Researcher: Which surface does this 78-residue minibinder cover? The target is a Secretin/TonB short N-terminal domain-containing protein from an Acidobacteriota bacterium.

Target: MLMMSRAIACGFLLFTPCVCAQSSPLDRRATDFHSKGVGLTETLLKFSHQKHLPIAIEYVDRASMDQPIDVSLRNKTIRQALHSILRKGNGYSWRSRNGIVEITNRHASKRAEDQLNRVIPVFKISEGADVQMTSSMLWWQLQIELDPNLKGKGFLGHSMGSSTIKPTTLHNRTVREILSYIVLNSQAEGWTVAGPPECLGFTPHCGLWYMIEGEPSDDSSNKFLLQKIRKNL

Starting design: SKPKFVSLDSILDNDDKDEQIKLAEEYLKEFLKEVKAGVSSSRLAEYVNILSRASKNFPESKNIKKLLFEILDIIIDS

Modeller: It covers the target's F155–M160 loop, the strand around E213 and a helical stretch running from N222 toward L233. All structures and outcomes here come from computation rather than measurement. Each trial alters the working design, the best binder so far.

Researcher: Would I regret ordering E30D+L44F?

Modeller: Probably; predicted binding gets worse. Binder E30, in helix 2, only grazes the target, while L44, in helix 3, rests against target D219, N222 and K223. An aromatic ring may crowd that spot, but the variant has no reliable pose to check.

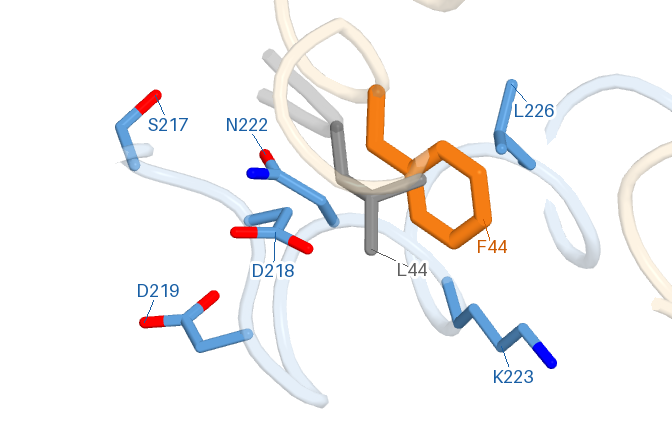
L44F near target D219, N222 and K223, with the old side chain gray, the new one orange and target residues blue. Throughout, dashed lines are the polar contacts of just the one model drawn; the discussion ignores those that don't recur across predictions.

Researcher: Would F5H+V48A make the binder better?

Modeller: Probably not; it looks worse. Binder loop residue F5 meets target M133, M137 and F155, and V48, in helix 3, meets target N222, L225 and L226. Both substitutions plausibly weaken hydrophobic packing, though the variant's placement is uncertain.

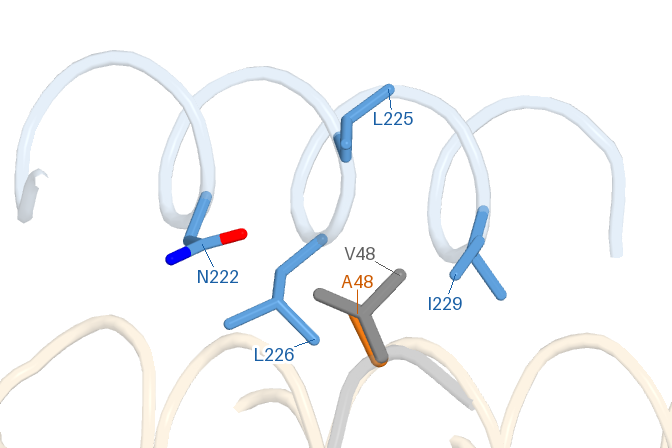
V48A laid onto the earlier pose, near target N222, L225 and L226.

Researcher: How does L51S+L72V compare with the working design?

Modeller: It probably underperforms. Binder L51 brushes target L226 and I229, while L72, in helix 4, lies against both and target R230. Shorter side chains may leave this helix poorly covered, but no dependable pose emerges.

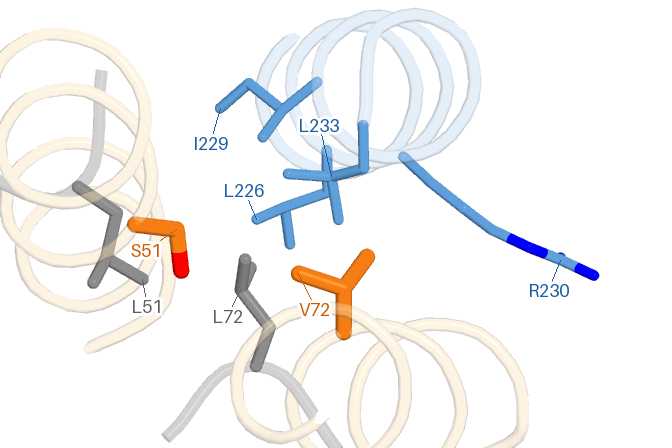
L51S+L72V beside target L226, I229 and R230.

Researcher: True or false: K4Y+A37L would impair recognition.

Modeller: False; predicted recognition stays steady. Binder position 4 trades a backbone hydrogen bond with target F155 for contact with G154. In helix 2, position 37 moves from target G195 and W209 to P196 and G207, its backbone bonding to R62. Binder P3 loses target W140. Gains and losses may cancel, and the starting design stays.

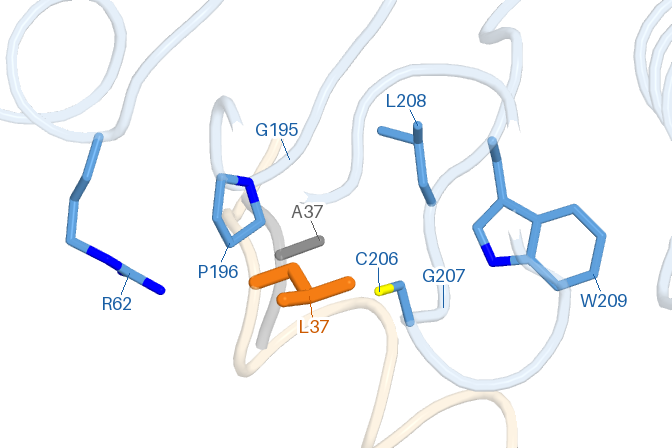
A37L near target R62, P196 and G207.

Researcher: Is A37V+F69I an order I'd regret?

Modeller: No, predicted binding improves, and this becomes the working design. Binder V37 keeps target G195 and W209 and adds A194, P196 and M211, suggesting that valine fills this nonpolar patch better than alanine. In helix 4, I69 retains target R230 and L233, and binder F5 gains target S136. Neither substitution can take sole credit.

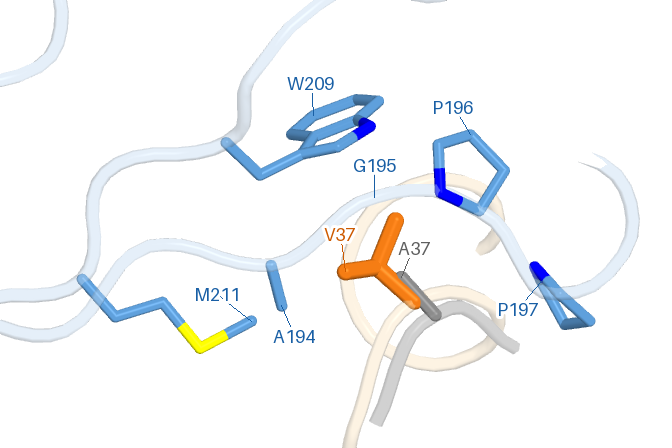
A37V among target A194, P196, W209 and M211.

Researcher: Would E30Q+L44E be an improvement?

Modeller: Probably not; it looks far worse. Binder E30 makes little contact, but L44 sits against target D219 and N222, where glutamate could be repelled by the aspartate. Without a trustworthy pose, that remains an inference.

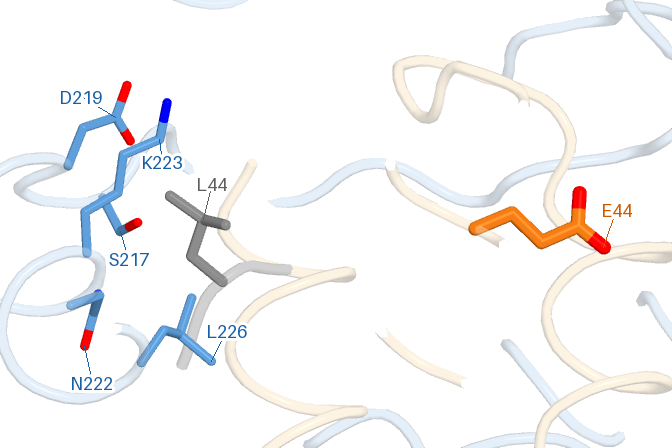
L44E laid onto the earlier pose, near target D219 and N222.

Researcher: Evaluate K2R+P3I against the working design.

Modeller: It probably falls short. In the binder's opening loop, position 2 has no stable contact either way and position 3 stays peripheral, so local contacts explain little. Binder F5 gains a backbone bond to target F155, but binder Y27 and S40 lose hydrogen bonds to target S159 and E213, and V37 loses target W209.

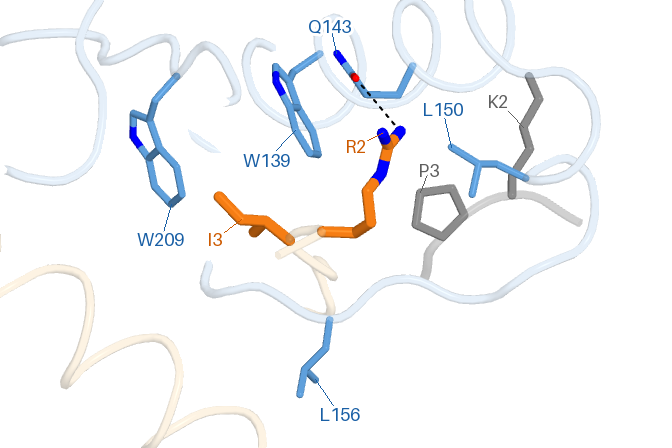
K2R+P3I with the old binder laid onto the new pose, near target W139, Q143 and L156.

Researcher: P3I+F5P would impair recognition. True?

Modeller: True, by prediction. Binder I3 finds no lasting contact, and P5 only skims target F155, whereas F5 meets target S136, M137 and L156. Proline removes both the aromatic ring and the backbone NH, which may loosen the loop. Hydrogen bonds to target S159 and H158 also disappear.

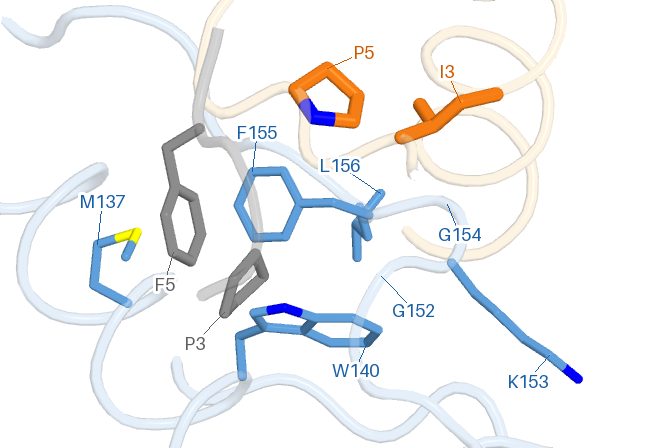
P3I+F5P near target M137, F155 and L156.

Researcher: Would I be sorry to order K2R+E46S?

Modeller: Probably; modelled binding weakens. Binder R2 stays uninvolved, while shortening E46 in helix 3 nearly removes its contact with target M160, perhaps because serine lacks the reach. Other binder contacts with target S136, S159 and A194 go too.

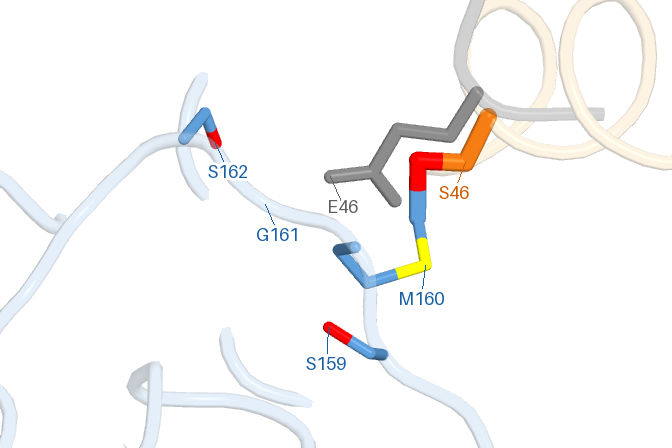
E46S beside target S159 and M160.

Researcher: Does S42T+I50D make a better binder?

Modeller: Probably not; it looks far worse. Binder S42, early in helix 3, hydrogen-bonds to target E213 and the G214 backbone. T42 hardly reaches E213, so its extra methyl may not fit. D50 adds a charge and loses isoleucine's faint contact with target S159. The binder shifts, bringing its S52 against target I229.

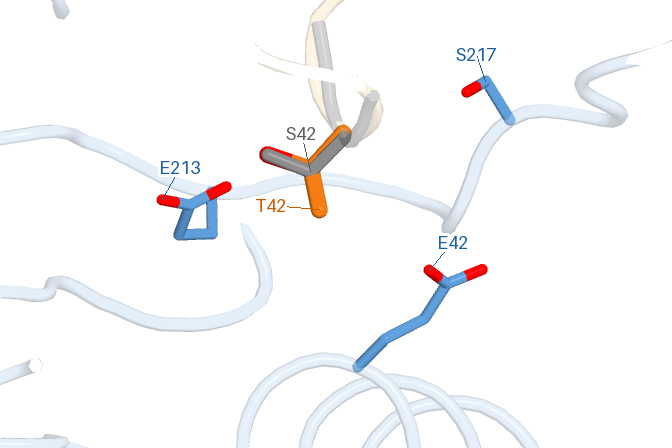
S42T with the old binder laid onto the new pose, near target E42, E213 and S217.

Researcher: How does S40A+R43P measure up?

Modeller: It probably underperforms by a wide margin. Alanine removes the hydroxyl linking binder loop residue S40 to target E213. Proline replaces an arginine that touches target Q132, and could distort helix 3. The variant cannot be placed reliably.

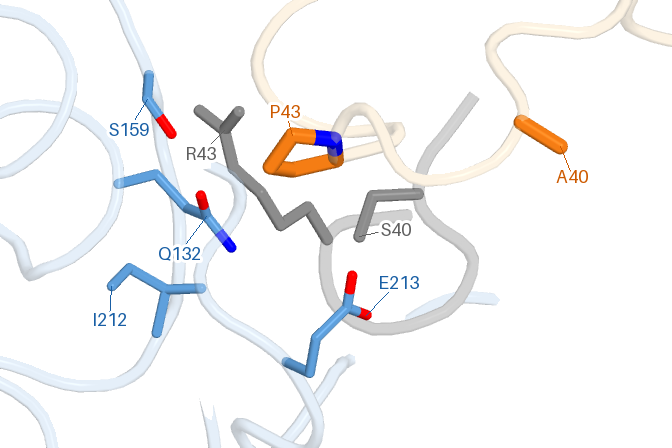
S40A+R43P near target Q132 and E213.

Researcher: True or false: V37K+S42D would hurt recognition.

Modeller: True; predicted recognition suffers greatly. The binder moves, and neither new residue holds a contact. Lysine likely suits the nonpolar patch around target P196 poorly, while aspartate puts a negative charge where serine bonds to target E213.

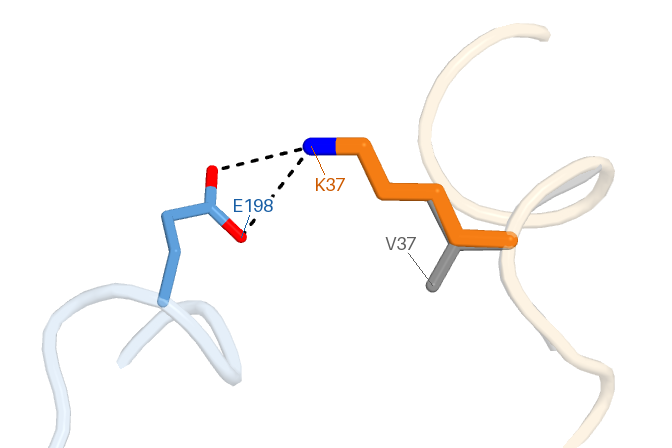
V37K with the old binder laid onto the new pose, near target E198.

Researcher: Would I regret choosing F5P+S42D?

Modeller: Probably; expected binding is worse. Binder position 5 loses its packing around target M137, and position 42 its bonds to target E213 and G214. In the shifted pose, binder S78 gains a hydrogen bond to target K223, apparently too little to compensate.

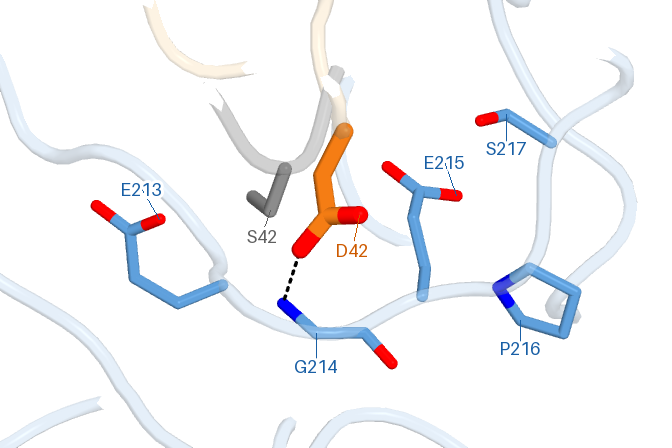
S42D beside target E213 and G214.

Researcher: Would F5V+S42K improve the binder?

Modeller: Probably not; it looks far worse. Both positions lose their contacts as the pose changes, and binder Y27 and E34 let go of target H158. Lysine forms no salt bridge with target E213, suggesting that fit matters more here than opposite charge.

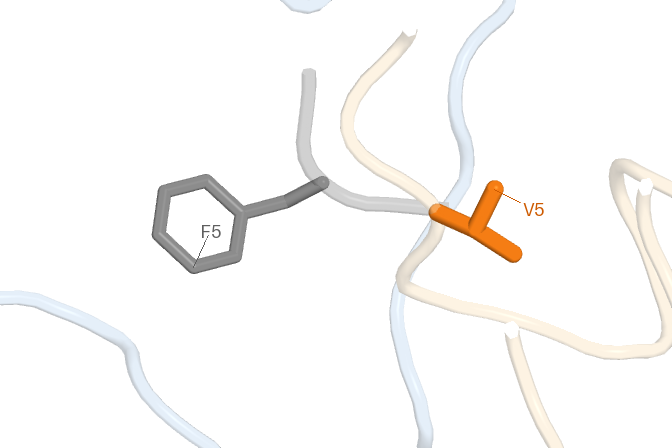
F5V with the old binder laid onto the new pose, and no target residue close enough to draw.

Researcher: Weigh S40A+L44N against the working design.

Modeller: It probably does far worse. Binder A40 cannot make serine's hydrogen bond to target E213, and N44 puts a polar amide where leucine rests on target D219 and N222. Either could matter; no convincing pose is available.

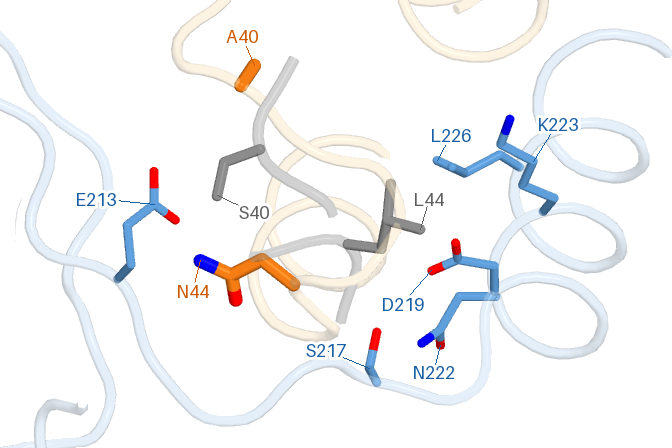
S40A+L44N laid onto the earlier pose, near target E213, D219 and N222.

Researcher: R43H+L44V would impair recognition. True?

Modeller: Not true; predicted recognition improves greatly, making this the working design. Binder H43 keeps target Q132, adds M160 and M211, and hydrogen-bonds to the I212 backbone, so a compact ring may nestle better than arginine. V44 keeps target N222 but leaves D219. Binder K4 and V6 gain backbone bonds to target F155, and V6 to G157, although binder F5 and Y27 lose some packing. The two substitutions share the credit.

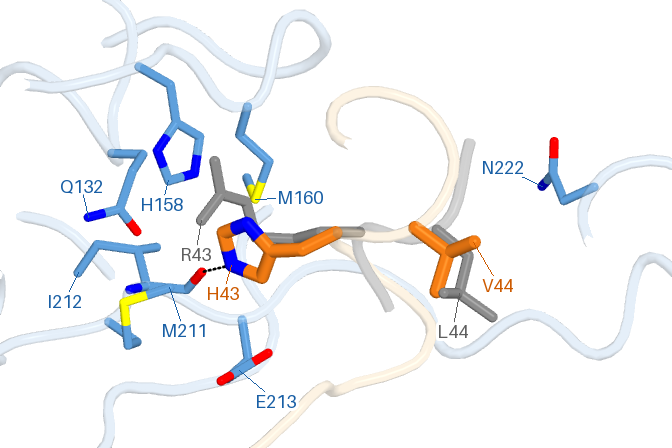
R43H+L44V among target Q132, M160, M211, I212 and N222.

Researcher: Which design is best overall?

Modeller: The one carrying A37V+R43H+L44V+F69I, predicted to be far better than the start, with a confidently modelled interface.

Final design: SKPKFVSLDSILDNDDKDEQIKLAEEYLKEFLKEVKVGVSSSHVAEYVNILSRASKNFPESKNIKKLLIEILDIIIDS

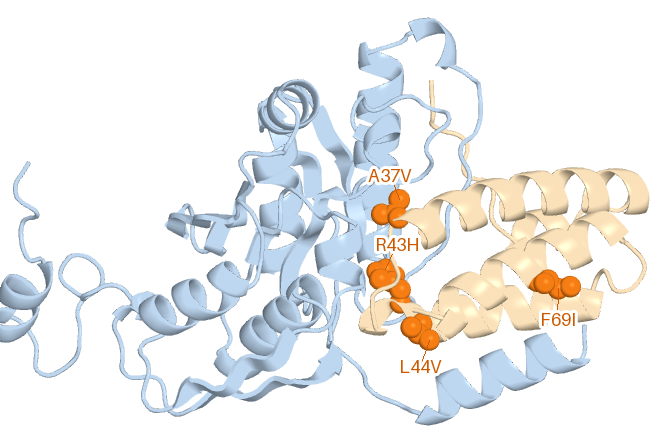
The final complex, with the target pale blue, the binder pale orange and the side chains of A37V+R43H+L44V+F69I as orange spheres.

Researcher: What does this target want from a binder?

Modeller: The predictions favor small hydroxyl side chains at binder positions 40 and 42, bonding to target E213, followed by histidine at 43 and a compact hydrophobic residue at 44. They favor valine at binder 37 against target A194–P196, and an opening loop that keeps F5 and pairs its backbone with target F155 and G157. Along target L225–L233, the binder supplies nonpolar V48, I69, L72 and I76, while its D73 forms a salt bridge with target R230.

They disfavor replacing binder F5, S40 or S42, lysine at 37, proline at 43, aromatic or polar residues at 44, and trimming 48 or 72. Because every trial pairs two substitutions, each single-position preference remains an inference.